Our target was the putative HNH nuclease YajD from Clostridia: MSKKICLGKGCNNLVDRTEKYCLTCSKKRVIEKRENNRKYDHHNRDKKIKNFYHSKAWKKFREGILIRDNYLCQECLKENIITNAEIVHHIVEVREDFEKRFVYDNCFSVCKACHNRIHNKI

We began with this 84-residue minibinder: QYRLNIKPPPLEGGESEIGRELNRILRDLKRAVENKDYDAIRELVSRLYKVMEKAEKTFSSKAFKIRLRMLRAVAQIAEEMANQ

Folding the sequences together gives this model.
């Protein structure tokens, strides 16, 4: 029954000759792989969201929300202020739930000032 | 208590006499609402409806006609305020 040194970078732990990595290095490799997968998935999601906002389907849907809201800022209306809408806002952001991007009840029209306020303008 | 921060919708071909007239009416309506000048509000709403009718006869785009929905909503709100 012979042992060998773990193949982990700078590791001196002994493992069975049928193993490549000790328990510690095996856990590190799993963690690193998960982190790399998260970075890759994040990049692809950013690209998908960017493509959505440039799409013809979005532009048509956005106009439908504006028409529904009579081109008026819905936040200003709550305060009895009548203001032109310029932006269609997603209550659940497209990044958070892509499948709600075309849901009418997930969107409303706002002016630039109210949109900045919703996003905690400084 | 209402306040107006409204600009006229974009018109076909940019600036026009109808667009300038809309801008004047909305500016004056904002002041009349702030001052609770209900006689002025009623007169300005009447003028706004007339200018909107002229705009509908002058411009043919469906997109433009849909954007007049905003002005109709403004006129209705102001009229209700003056007649309450």
């Amino acid at each position: 029954m012979s042992k060998k040194i773990c193949l982990g970078k700078g590791c001196n732990n002994l493992v069975d000759r049928t193993e490549k990595y000790c328990l510690t290095c095996s856990k590190k490799r799993v963690i690193e792989k998960r982190e790399n997968n998260r970075k890759y998935d994040h990049h692809n999601r950013d690209k998908k969201i960017k493509n959505f906002y440039h799409s013809k389907a979005w532009k048509k849907f956005r106009e439908g929300i504006l028409i529904r809201d009579n081109y008026l800022c819905q936040e200003c209306l709550k305060e009895n202020i009548i203001t032109n809408a310029e932006i269609v806002h997603h209550i659940v952001e497209v990044r958070e739930d892509f499948e709600k991007r075309f849901v009418y009840d997930n969107c409303f029209s706002v002016c630039k000032a109210c949109h900045n306020r919703i996003h905690n303008k400084i | 208590q209402y306040r107006l921060n409204i600009k006229p919708p974009p018109l076909e071909g940019g600036e026009s006499e109808i667009g300038r007239e809309l801008n004047r009416i909305l500016r004056d309506l904002k002041r009349a609402v702030e001052n609770k000048d209900y006689d002025a509000i009623r007169e300005l709403v009447s003028r706004l409806y007339k200018v909107m009718e002229k705009a509908e006869k002058t411009f043919s785009s469906k997109a433009f006609k849909i954007r007049l929905r905003m002005l109709r909503a403004v006129a209705q709100i102001a009229e209700e305020m003056a007649n309450q």

The site centred on two target loop segments, N70 to L72 and N80 to N84, with E63 and I67 on a nearby helix. The binder's N-terminal loop hydrogen-bonded along the second segment, while its fourth helix lay against target I67, N70, Y71, L72 and I82. Every structure and binding effect here was predicted by computation, not measured. All substitutions were in the binder.

## Candidate 1

Against the target, N5E/I6L/M70Q was predicted to perform better than the starting design, and it became the baseline. In helix 4, Q70 kept methionine's packing against target Y71 and L72 while adding hydrogen bonds to target N84 and the Y71 backbone. In the loop, E5 reached target I81, and L6 gave up target T83. The new amide plausibly suited those polar groups, but no substitution was tested alone.

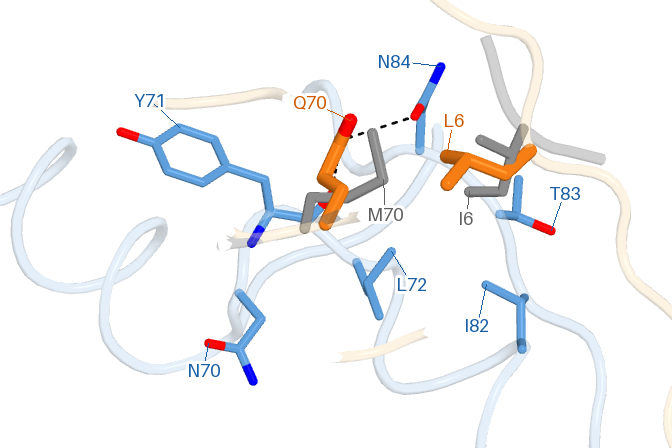
M70Q and I6L, with old side chains gray and new ones orange, beside target N70 to L72 and I82 to N84 in blue. Only one of the repeated predictions is pictured each time, with dashes for its possible hydrogen bonds; a bond that most other predictions lack is treated as absent in the text.

## Candidate 2

With E5D/Q70E, the binder's modelled hold loosened, so the baseline stayed. The shorter D5 no longer reached target I81. E70 lost the hydrogen bond to the target Y71 backbone, perhaps because a carboxylate cannot donate one as an amide can.

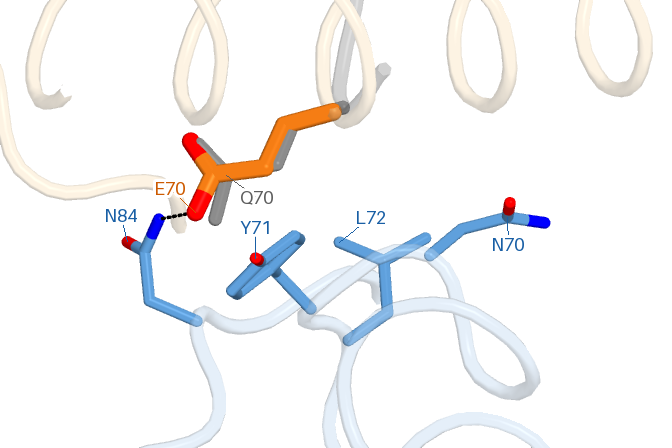
Q70E beside target N70, Y71, L72 and N84.

## Candidate 3

The Q1N/L6R variant was predicted to associate less readily than the baseline and was dropped. Q1 had only grazed the target, but L6 had rested against target I82 and N84. Neither replacement made lasting contact, and the binder sat differently. A long, charged arginine may have been a poor neighbour for isoleucine.

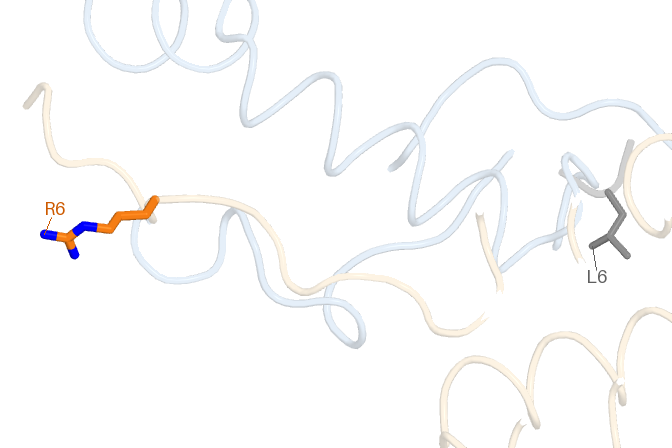
L6R, with the old binder superimposed on the new pose.

## Candidate 4

For Y2F/R3M/I66M, computed binding was diminished, and the baseline stood. F2 still met target N80, and M66 still met target Y71. M3, however, lost arginine's backbone hydrogen bonds to target N80 and I82. Methionine has the same backbone groups, so the substitutions probably shifted the loop.

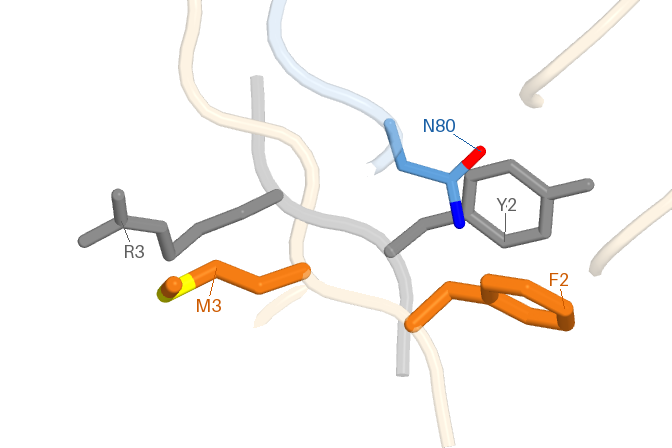
R3M and Y2F near target N80, with the old binder overlaid on the new pose.

## Candidate 5

With Y2L/K36E, the binder was expected to bind more avidly, and both substitutions were carried forward. Position 2 moved from polar target N80 to hydrophobic target I82, a natural partner for leucine. Binder L6 and K7 gained contacts, though Q70 lost its bond to target N84. E36, in another loop, had no stable target partner, making Y2L the likelier contributor, though unproven.

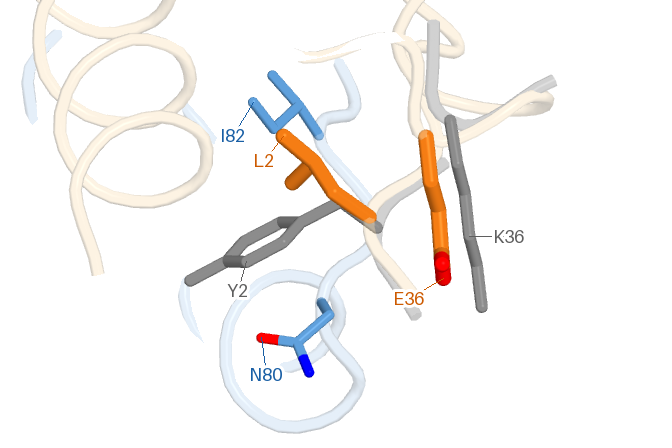
Y2L and K36E, with target N80 and I82.

## Candidate 6

Q1R/L6N/K7R performed far worse than the baseline in the prediction and was discarded. L6 had lain across target I82, T83 and N84, and K7 had formed a salt bridge with target E86. Losing leucine's hydrophobic surface may have hurt, but the variant could not be placed reliably enough to read its contacts.

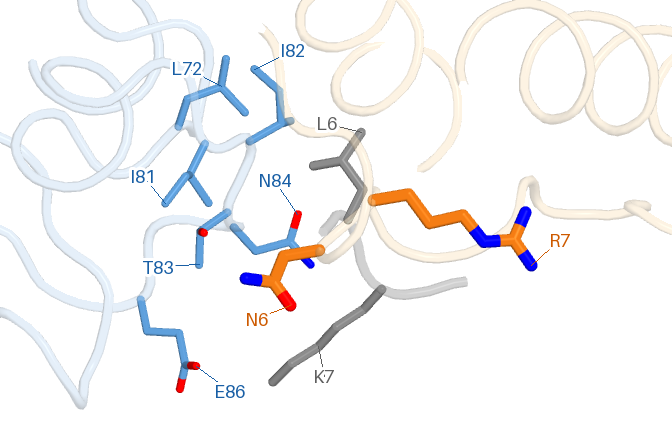
L6N and K7R, with target L72, I81 to N84 and E86.

## Candidate 7

With L4I, the predicted hold tightened, giving a new baseline. This lone loop substitution earned the credit, yet the contacts did not explain it: leucine had packed against target I82, whereas isoleucine only brushed it. Possibly the β-branched side chain favored an extended backbone.

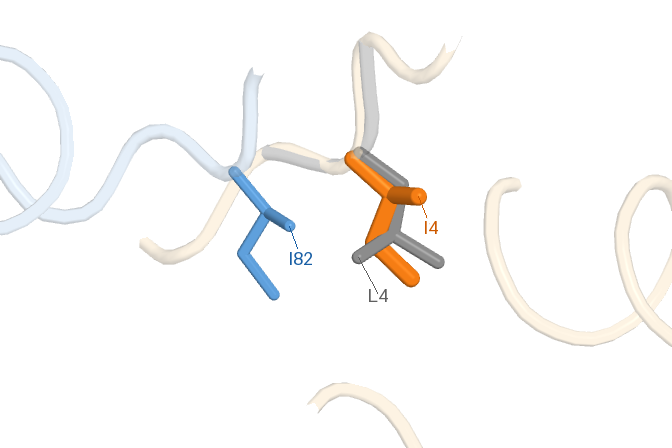
L4I beside target I82.

## Candidate 8

The A82V variant was computed to associate about as readily as the baseline and was not kept. Neither alanine nor valine engaged the target from this end of helix 4, so the extra bulk presumably had nothing to grip.

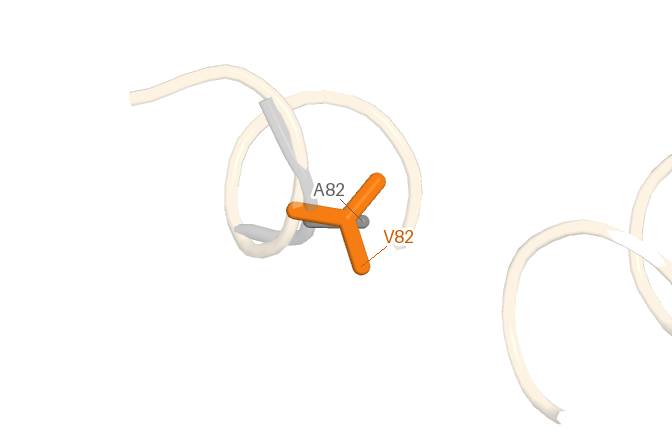
A82V, with no target residue near enough to show.

## Candidate 9

For L2F/K62A/I77V, predicted binding was greatly diminished, leaving the baseline in place. In helix 4, alanine removed K62's salt bridge to target E63. The smaller V77 still touched target I82, while F2 spanned target N80 and I82. Lost charge pairing, an altered fit around that isoleucine, or both could have been responsible.

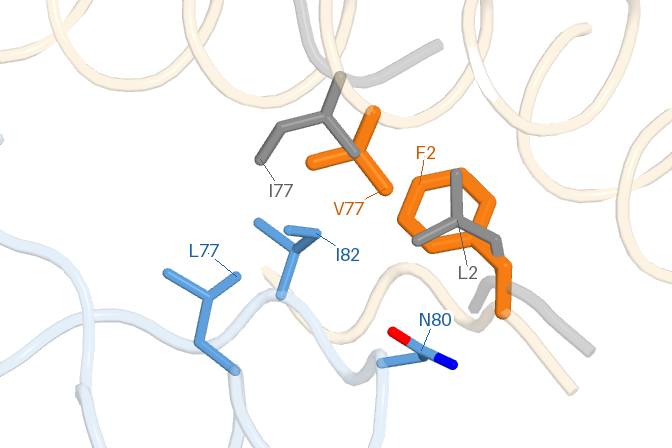
L2F and I77V beside target L77, N80 and I82.

## Candidate 10

With L2I/K7M, the binder was expected to bind far less avidly, and the pair was dropped. I2 kept contact with target I82. M7 lost the salt bridge to target E86 and the backbone hydrogen bond to target N84. The visible losses were at position 7, but their effect could not be separated from the new shape at position 2.

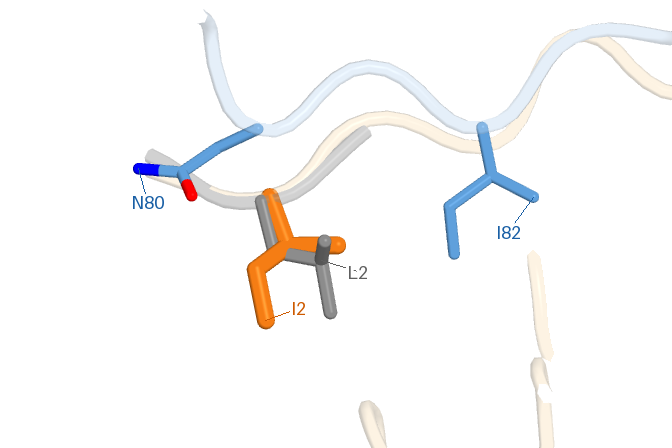
L2I beside target N80 and I82.

## Candidate 11

S16V/E34A/F64I was modelled as performing on par with the baseline, which stayed. These positions, in a loop, helix 2 and helix 4 respectively, had no persistent target contact before or after, probably explaining the indifference.

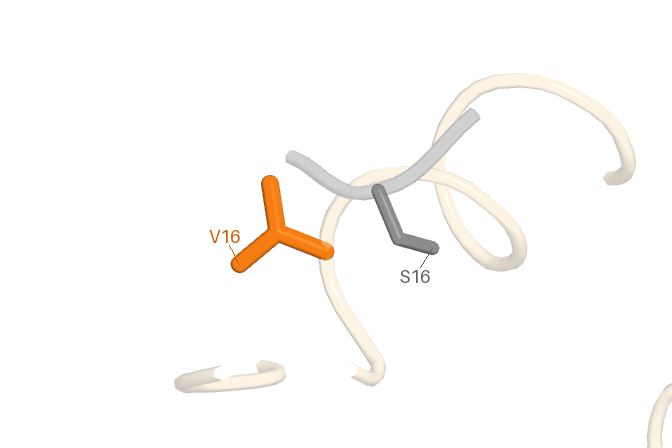
S16V, with no target residue close enough to appear.

## Candidate 12

With R3N/I66Y/R69Y, the computed hold loosened sharply, and nothing was kept. N3 preserved the backbone pairing, and Y66 still leaned on target Y71. Y69 retained the packing but lost arginine's hydrogen bonds to target N70 and the I67 backbone. Binder K62's salt bridge also disappeared. The aromatic rings may have been unable to compensate for helix 4's lost polar contacts.

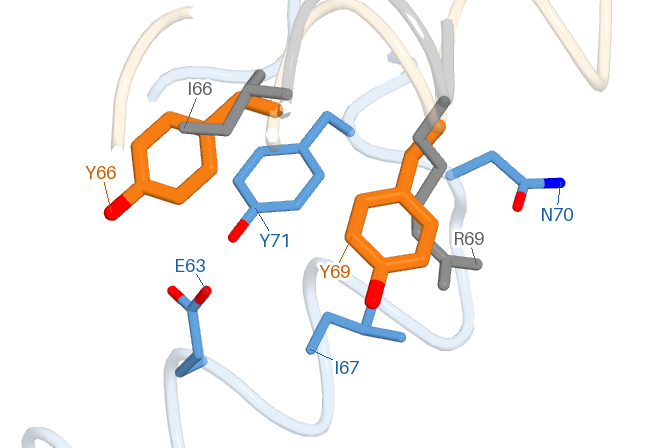
R69Y and I66Y beside target E63, I67, N70 and Y71.

## Candidate 13

For K7E/P9E/F59H, predicted binding was roughly preserved, and the baseline remained. Loop positions 9 and 59 never engaged the target steadily. E7 let go of target N84 and E86, while binder Q70 regained its hydrogen bond to that asparagine, possibly compensating.

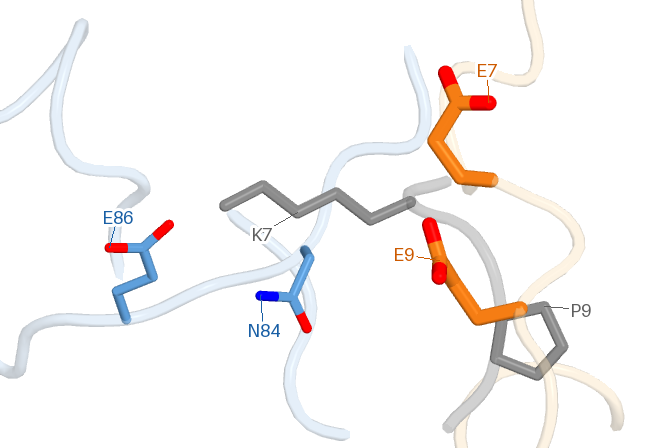
K7E and P9E, with target N84 and E86.

## Candidate 14

With K7E alone, the binder was expected to bind much as before, so it was not adopted. The same contacts were traded, suggesting that lysine's salt bridge was dispensable. That cast suspicion on L2I in candidate 10, although methionine at position 7 might have carried its own penalty.

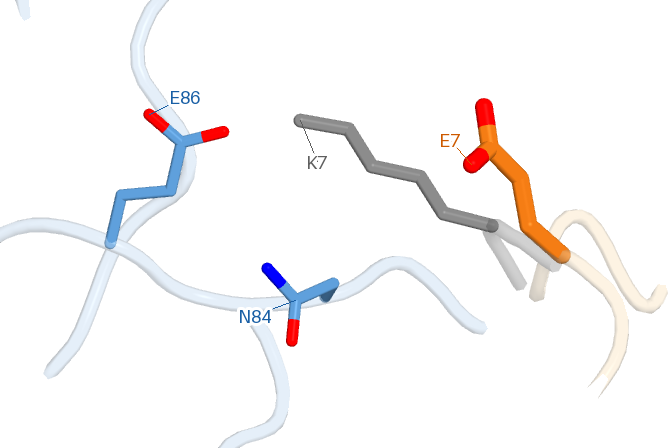
K7E, with target N84 and E86.

## Candidate 15

Against the target, L6F was predicted to perform far worse than the baseline and was discarded. Leucine had covered target I82, T83 and N84, whereas phenylalanine reached only I82. Both are hydrophobic, so the larger, flat ring probably had an unsuitable shape.

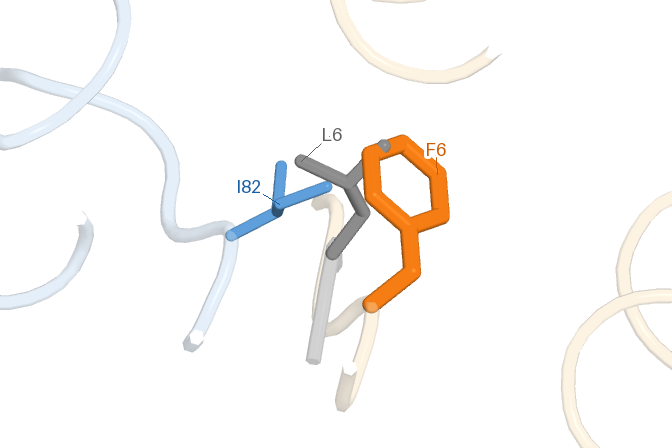
L6F beside target I82, with the old binder overlaid on the new pose.

## Candidate 16

With L2E/I66V, the modelled hold loosened greatly, and the baseline stood. V66 stayed against target Y71, but E2 left target I82, and binder R3 lost its backbone bonds to target N80 and I82. Replacing a hydrophobic contact with a charge may have peeled away the start of the loop.

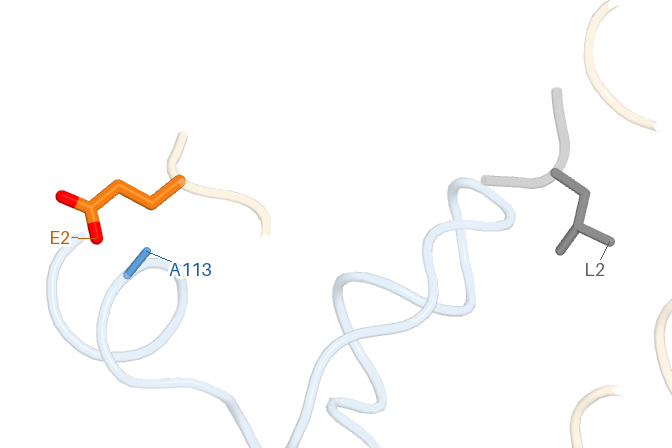
L2E, with target A113 and the old binder superimposed on the new pose.

## What the predictions favored

The best design was candidate 7, carrying Y2L/L4I/N5E/I6L/K36E/M70Q. It was predicted to bind far better than the start, with a confidently modelled interface.

Its sequence was: QLRIELKPPPLEGGESEIGRELNRILRDLKRAVENEDYDAIRELVSRLYKVMEKAEKTFSSKAFKIRLRQLRAVAQIAEEMANQ

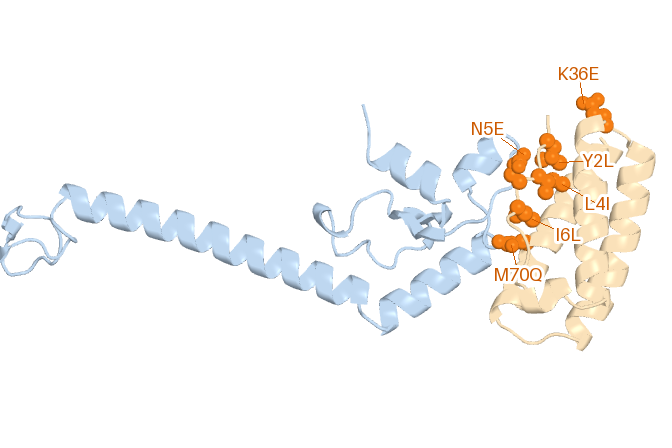
The final complex, with the target pale blue, the binder pale orange and the side chains changed from the start as orange spheres.

So what did this target want? The predictions favored a binder loop whose backbone paired with target N80 and I82 through R3 and E5, with those residues also resting against target I81. Around target I82 they favored aliphatic side chains: leucine at binder positions 2 and 6, accompanied by V74 and I77 from the helix. At position 4, isoleucine beat leucine despite making less contact.

On helix 4, they favored side chains that combined packing with hydrogen-bond donation, R69 at target I67 and N70, and Q70 at target Y71. Binder I66 added packing and K62 paired with target E63, though none of these helix positions was tested alone.

The clearest thing to avoid was phenylalanine at binder position 6. Combined substitutions also argued against polar or charged residues there, against replacing L2, and against removing the helix's polar contacts. Changes away from the interface alone brought no predicted gain, and K7's salt bridge could be lost at little predicted cost.